# Designing a nanobody against an ATPase N-terminal domain

The binder covers a patch of β-strand and neighboring loops on its target, the N-terminal domain of an F1/V1/A1 ATPase alpha/beta subunit. This surface mixes charged side chains, hydrophobic side chains and exposed backbone.

Target sequence: MEFPHLKKNLGCITQIIGPVLDVAFPPGKMPNIYNALVVKGRDTVGKEINVTCEVQQLLGNNHVRAVAMSATDGLTRGMEVIDTGAPLSVPVGGATLG

Starting nanobody: QVQLQESGGGLVQAGGSLRLSCAVSGSIFSIISMDWYRQAPGKQRELVASLFVDGITPYADSVKGRFTITRDNAKNTVYLQMNSLKPEDTAVYYCHADVSSRSTGRRISEYWGQGTQVTVSS

Predicted starting complex, target first:
């Protein structure tokens, strides 16, 4: 028996097209629009990469569409994604993001 | 393969403060999030706070504004600063990590500490 409010919500990448990811989540555990999703992968030379995505659209059928904030090279279909349950930080000017 | 060791639990009066520490060793570069969970007697374990590698720090509603999760990268240690403690915060607190278990990142594995008791008296 699962208790969704007691553990992190995990999804699975089902499609990647450029910076856009489709991610499946368990029924009843869909992330909110603007939630940040985090996935860790490896690039083509084996370096670990962290990709943060923002949920932009609920697609139905237990899928969301999210936009990656960094390059998606090294992500593949089937990778697990964590729904952070929170939005990205409040947007500021690009020059101040570090 | 990540090892987690908590410390800093104890007895504290309501309104007081306590800082929990979690020392992290092993394959730390594979960590996606470091988290604190708690389990009160007779209750299910609940997520209290998370620190994701991108800096996002979500909190359970019951602790927002009172608890702060932080990390000292030089010491590979994660902290939970607990202020304005209430008797309902009494629980065993567990350090937890979500870790990428393969080079592709396909599976996420969980690692747990042994837990540290926090008791808040009225």
């Amino acid at each position: 028996m699962e208790f969704p409010h007691l553990k992190k919500n995990l999804g699975c990448i089902t499609q990647i097209i450029g910076p856009v990811l489709d991610v499946a989540f368990p029924p009843g555990k869909m992330p909110n629009i603007y939630n940040a999703l985090v996935v860790k992968g490896r690039d083509t030379v084996g370096k670990e990469i962290n990709v943060t995505c923002e949920v932009q659209q609920l697609l139905g059928n237990n899928h969301v569409r999210a936009v990656a904030m960094s390059a998606t090279d090294g992500l593949t279909r089937g990778m697990e994604v964590i729904d952070t349950g929170a939005p990205l930080s409040v947007p500021v000017g690009g020059a101040t993001l570090g | 393969q990540v090892q987690l060791q908590e410390s800093g639990g104890g007895l504290v009066q309501a309104g007081g403060s306590l800082r929990l520490s979690c020392a992290v060793s092993g394959s730390i570069f594979s960590i996606i999030s470091m988290d604190w969970y708690r389990q009160a007697p007779g209750k299910q374990r609940e997520l209290v706070a998370s620190l994701f590698v991108d800096g996002i720090t979500p909190y359970a509603d019951s602790v927002k504004g009172r608890f702060t999760i932080t990390r000292d990268n030089a010491k590979n240690t994660v902290y939970l600063q607990m202020n304005s403690l209430k008797p309902e915060d009494t629980a065993v607190y567990y350090c937890h990590a979500d870790v990428s278990s393969r080079s592709t990142g396909r599976r996420i594995s969980e690692y747990w500490g042994q837990g540290t008791q926090v008791t808040v008296s009225s």

Numbering is sequential along each chain rather than by an antibody scheme. All structures here are computed, so read every effect on binding as a prediction, not a measurement.

At the start, the nanobody's D35 and D98 form salt bridges with target K8, while its I32, F52 and I108 gather around target I82. Changes always refer to the nanobody. Each mutant is built on the baseline, the best design so far, and compared with it.

## 1. S33D and D98Y

My guess from the modeling is that S33D with D98Y weakens binding greatly. The mutant has no reliable placement on the target. In the baseline, S33 (CDR1) hydrogen-bonds to target K8, and D98 (CDR3) pairs with that lysine while touching target I82. Tyrosine cannot form the salt bridge, and the new aspartate apparently fails to compensate.

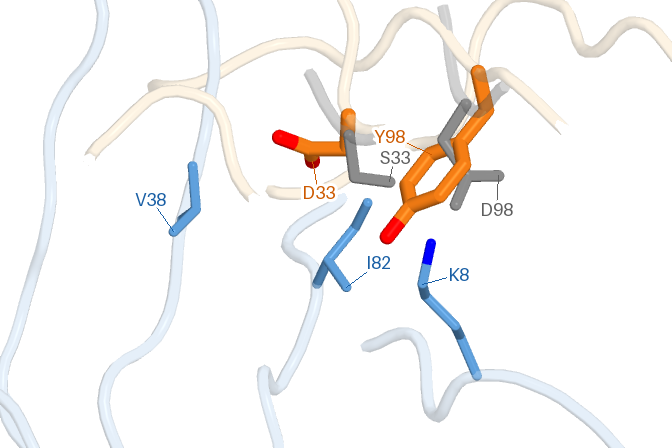
S33D and D98Y overlaid on the baseline pose near target K8, V38 and I82, with old side chains gray, new ones orange and target residues blue. Only one of the repeated predictions is pictured each time, with dashes for its possible hydrogen bonds; the text goes by what most predictions agree on, which may be fewer bonds.

## 2. V53P and S109D

The model suggests that V53P with S109D leaves affinity higher than before. In CDR2, V53 rests against target N50, whereas proline meets target V38, plausibly a better hydrophobic match. Position 109 in CDR3 makes no lasting contact before or after. Neither change can be credited alone, and both enter the baseline.

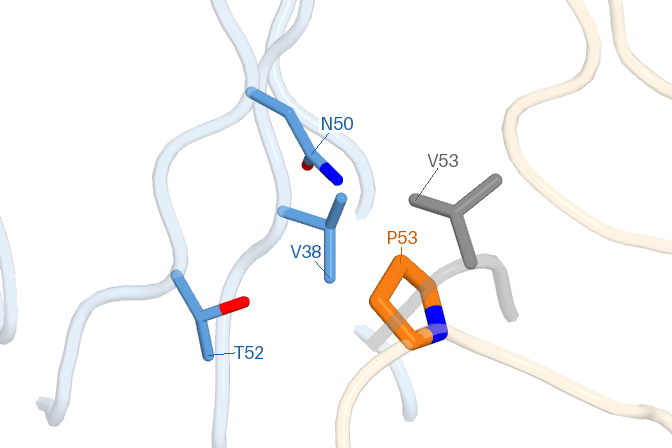
V53P beside target V38, N50 and T52.

## 3. S50D, P58T and R107A

With S50D, P58T and R107A in place, predicted binding falls. In CDR2, D50 turns a faint contact with target K8 into a salt bridge, but the binder's D98 loses its packing against target I82. Position 58 still only grazes target T84 and A86, as 107 does target E80. An extra salt bridge does not guarantee a gain.

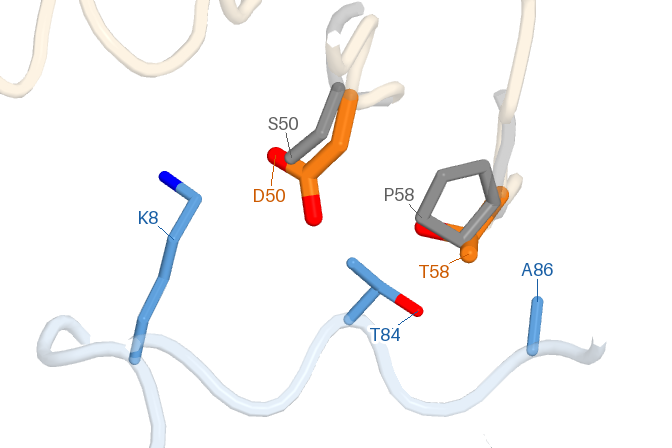
S50D and P58T near target K8, T84 and A86.

## 4. F52M

Swap in F52M and the nanobody is predicted to end up a much weaker binder. Methionine keeps this CDR2 position's contacts with target K8 and T84 but loses I82. The pose shifts: binder R102 reaches target R42, while I56 leaves target L88 and R106 loses its hydrogen bond to the target's R77 backbone. The broad, rigid ring probably helps seat the binder.

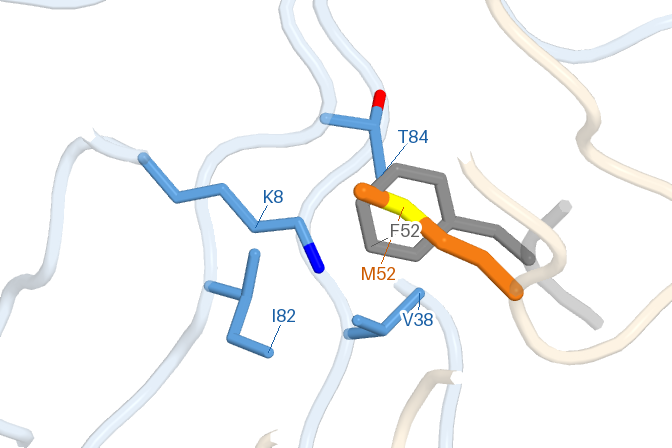
F52M among target K8, V38, I82 and T84.

## 5. I31Y, S100T and T104S

Owing to I31Y, S100T and T104S, the modeled complex weakens sharply. Its geometry becomes uncertain. Baseline I31 (CDR1) and S100 (CDR3) both make hydrogen bonds involving backbone at target K40, while T104 only brushes target R42 and M79. Added bulk may crowd the lysine's surroundings.

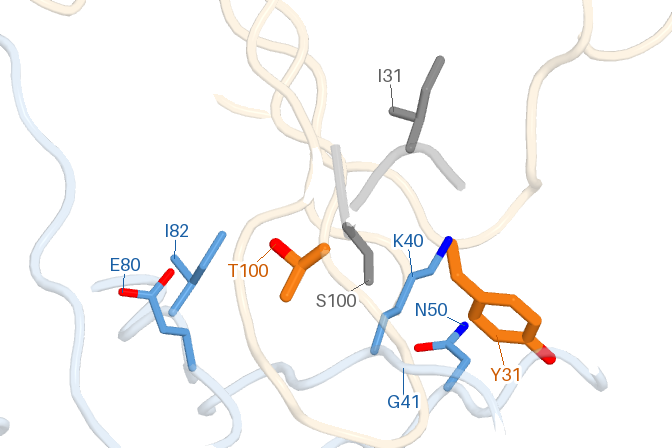
I31Y and S100T overlaid on the baseline pose near target K40, G41 and N50.

## 6. D54N and R107S

Relative to the baseline, D54N with R107S makes a poorer predicted binder. Asparagine preserves the CDR2 hydrogen bond to target T52, position 107 stays marginal at target E80, and binder I56 gains packing against target A36. These contacts do not explain the decline.

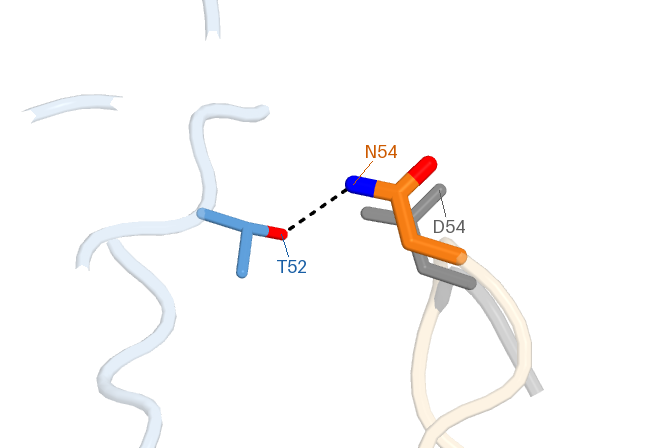
D54N beside target T52.

## 7. P58N

My guess from the modeling is that P58N strengthens binding. Proline hardly reaches target T84 and A86, but asparagine hydrogen-bonds to the T84 backbone and rests against A86. Its amide offers this loop a polar partner that proline cannot, the likely source of the gain. N58 joins the baseline.

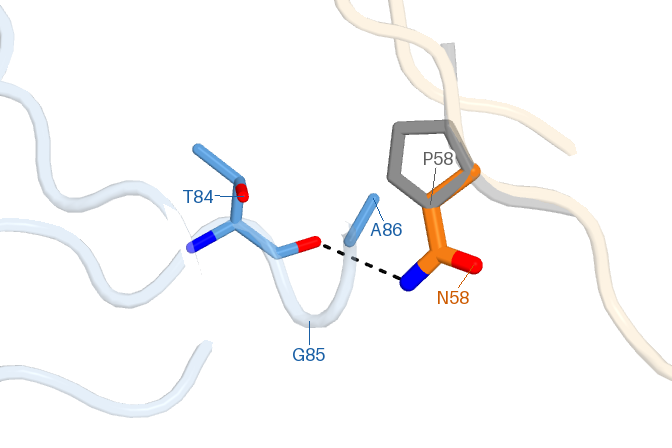
P58N beside target T84, G85 and A86.

## 8. D35Y and I108V

The model suggests that D35Y with I108V leaves affinity far lower than before. No dependable pose emerges. Tyrosine removes the CDR1 charge that pairs with target K8. Valine shortens a CDR3 side chain that lies against target E80 and I82, at a position whose backbone also bonds to E80. Either loss could matter.

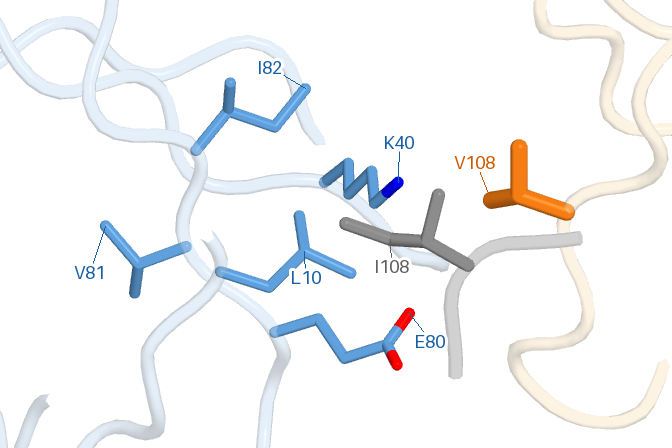
I108V near target E80, V81 and I82.

## 9. I31P and D35Q

With I31P and D35Q in place, predicted binding falls steeply. The binder's placement is unresolved. Proline restricts the backbone and lacks an amide hydrogen, which could disturb position 31's backbone hydrogen bond with target K40. Neutral glutamine cannot replace D35's salt bridge to target K8.

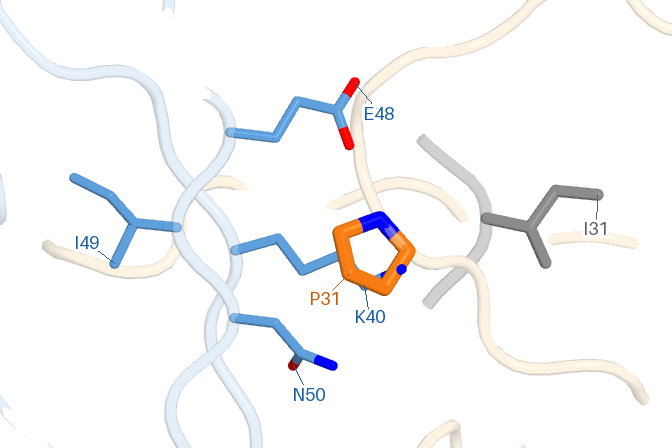
I31P overlaid on the baseline pose near target K40, E48 and N50.

## 10. F29W, I32F and G55N

Swap in F29W, I32F and G55N and the expected result is a weaker binder. In CDR1, position 29 trades its backbone hydrogen bond with target K40 for packing on target E48. F32 keeps target V38, K40 and I82 and adds V39, while position 55 stays peripheral at target S89. Binder R107 gains a backbone bond to target E80, but F52 loses target V38. The larger rings may fit less well despite their reach.

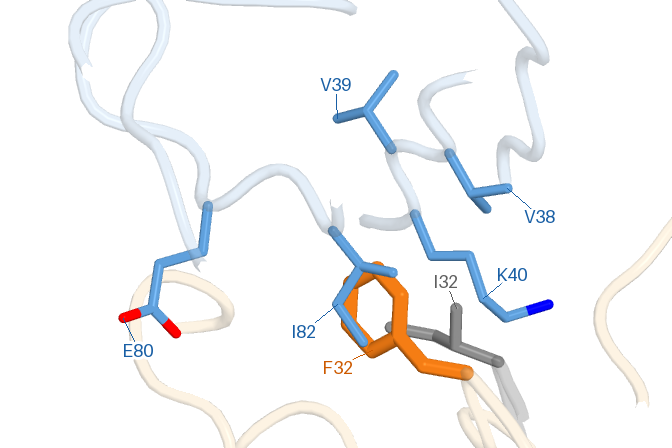
I32F among target V38, V39, K40 and I82.

## 11. F52L and I56Q

Owing to F52L and I56Q, the predicted complex weakens greatly. The model cannot settle on an arrangement. Leucine replaces the ring spanning target K8, V38, I82 and T84, and polar glutamine replaces the isoleucine against target T84 and L88. Both plausibly erode CDR2's hydrophobic packing.

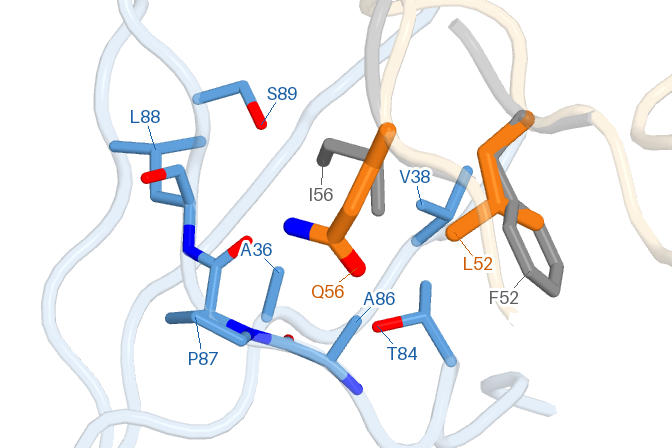
F52L and I56Q overlaid on the baseline pose near target V38, T84 and L88.

## 12. F52A and D98L

Relative to the baseline, F52A with D98L makes a far poorer predicted binder. There is no trustworthy pose to inspect. Alanine removes the ring and leucine removes a charge, so two of the partners of target K8 and I82 are probably compromised together.

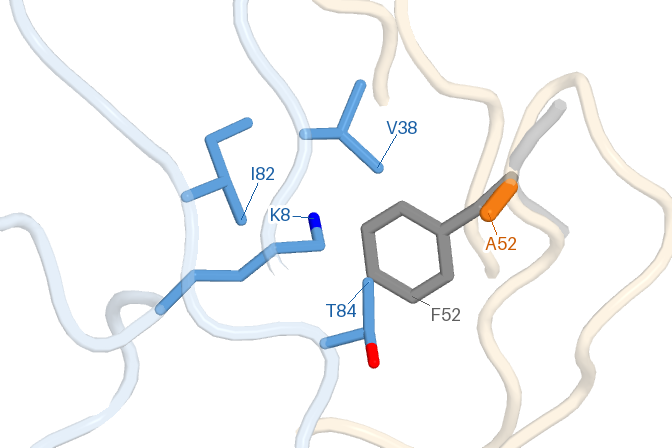
F52A overlaid on the baseline pose near target K8, V38, I82 and T84.

## 13. S33E and R106D

My guess from the modeling is that S33E with R106D weakens binding severely. The docking is uncertain. S33 now only skims target K8 and I82, whereas R106 in CDR3 lies against target G78 and bonds to the backbone of target R77 and E80. Aspartate loses arginine's reach and hydrogen-bond donors, and may be repelled by E80.

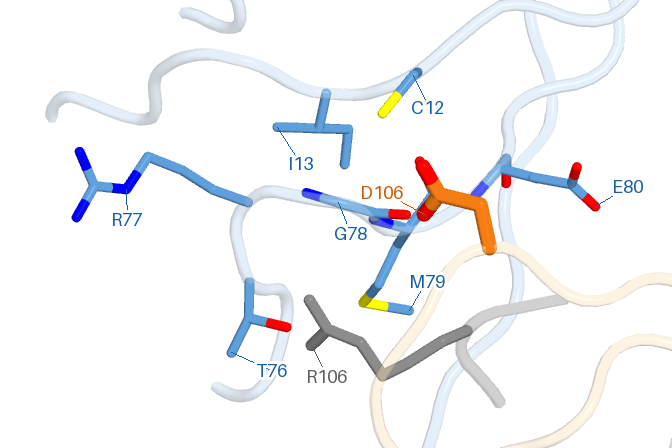
R106D overlaid on the baseline pose near target R77, G78 and E80.

## 14. N58P, S101D and R107Y

The model suggests that N58P, S101D and R107Y leave affinity much lower than before. No convincing pose is found. Proline gives up the hydrogen bond to target T84, but earlier designs dock with P58, so that seems only part of the explanation. Baseline S101 has no persistent contact, and R107 scarcely meets target E80.

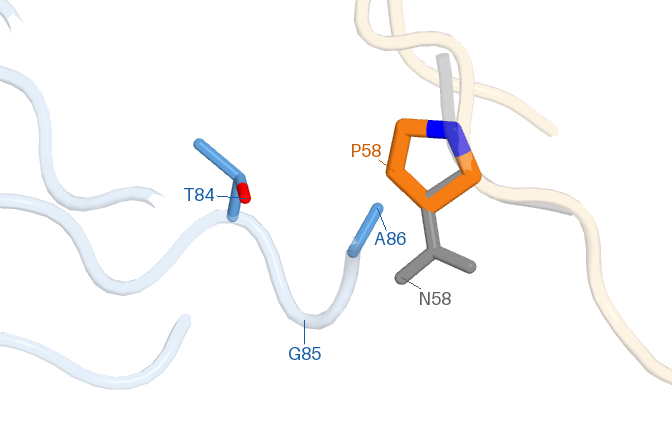
N58P overlaid on the baseline pose near target T84, G85 and A86.

## 15. D54N

With D54N in place, predicted binding stays about level. The hydrogen bond to target T52 persists, though binder F52 loses target V38. The charge at 54 seems dispensable. This points toward R107S as the cost in mutant 6, although the baseline has since changed. D54 is retained.

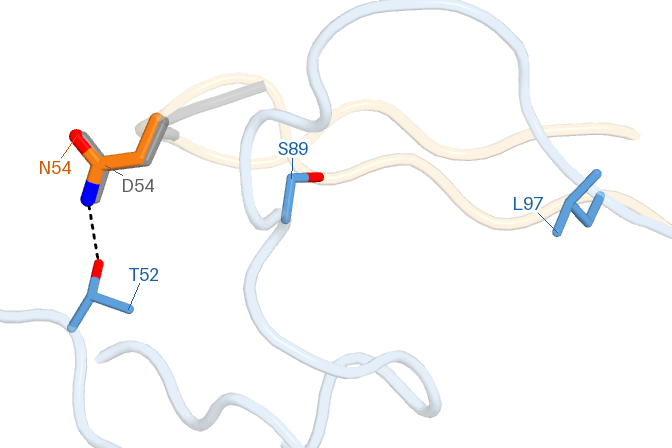
D54N near target T52, S89 and L97.

## 16. D54E, R107Y and E110D

Swap in D54E, R107Y and E110D and the nanobody is predicted to end up a stronger binder. E54 gives up the hydrogen bond to target T52, Y107 only grazes target E80, and D110 loses a CDR3 salt bridge to target K7. Binder F52 loses target V38, but F29 gains packing against target K40 and E48. The benefit may be indirect, since the changed residues' own contacts do not explain it. All three enter the baseline.

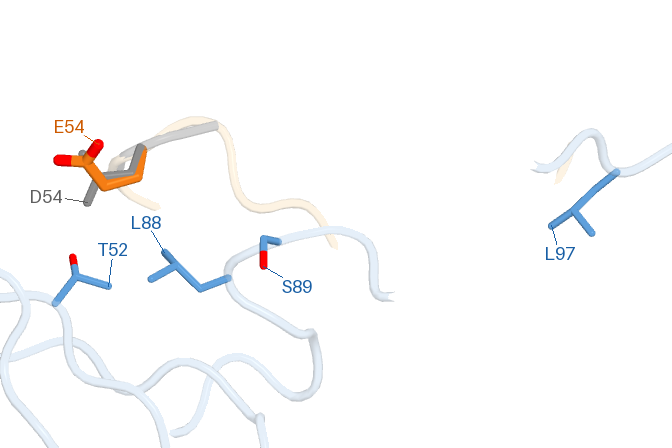
D54E near target T52, L88 and S89.

## 17. D35S

Owing to D35S, the modeled complex weakens markedly. The salt bridge to target K8 becomes a hydrogen bond, and binder F29 loses its hold on target K40 and E48. New contacts from binder H96, Y107 and W112, to target K8, E80 and L6 respectively, do not compensate. This single change suggests that K8 needs a charged partner here.

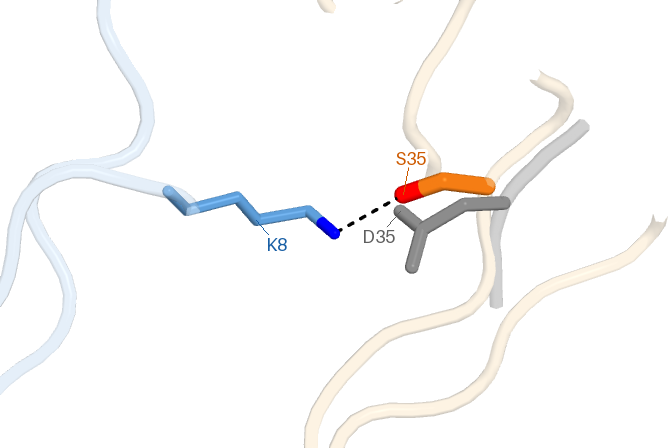
D35S beside target K8.

## What this target wants from a binder

The best design is mutant 16, carrying V53P, D54E, P58N, R107Y, S109D and E110D. It is predicted to bind far better than the start, with a confidently modeled interface.

Final nanobody: QVQLQESGGGLVQAGGSLRLSCAVSGSIFSIISMDWYRQAPGKQRELVASLFPEGITNYADSVKGRFTITRDNAKNTVYLQMNSLKPEDTAVYYCHADVSSRSTGRYIDDYWGQGTQVTVSS

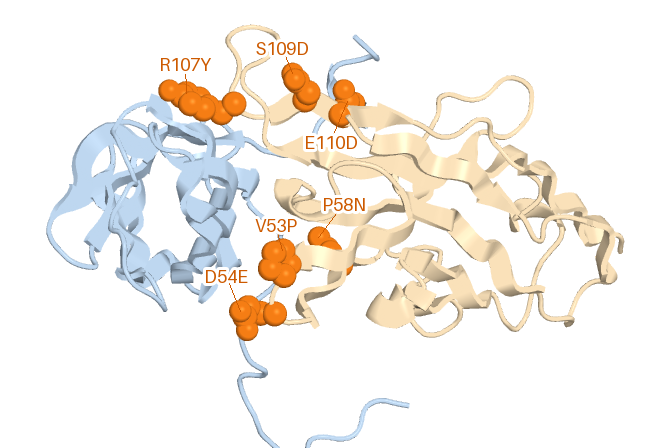
The final complex, with the target pale blue, the binder pale orange and side chains that differ from the start as orange spheres.

The predictions favor acidic D35 and D98 facing target K8, and an aromatic F52 against target K8, I82 and T84. Single changes support D35 and F52, while D98 is altered only in combinations. They also favor asparagine at 58, bonding to the target's T84 backbone.

Around this core, the favored design has hydrophobic I32 and I108 on target I82, P53 on target V38 and I56 on target L88. Binder F29, I31 and the small, polar S100 hold target K40 through hydrogen bonds involving backbone. Framework Y37, Q44, R45 and W112 cover the target's N-terminal segment.

The predictions argue against neutralizing the partners of target K8, replacing the F52 ring and, less certainly, adding bulk near target K40 or reversing the charge of binder R106. Position 54 is more tolerant. New contacts alone are a poor guide, since several mutants gain them and still lose predicted affinity.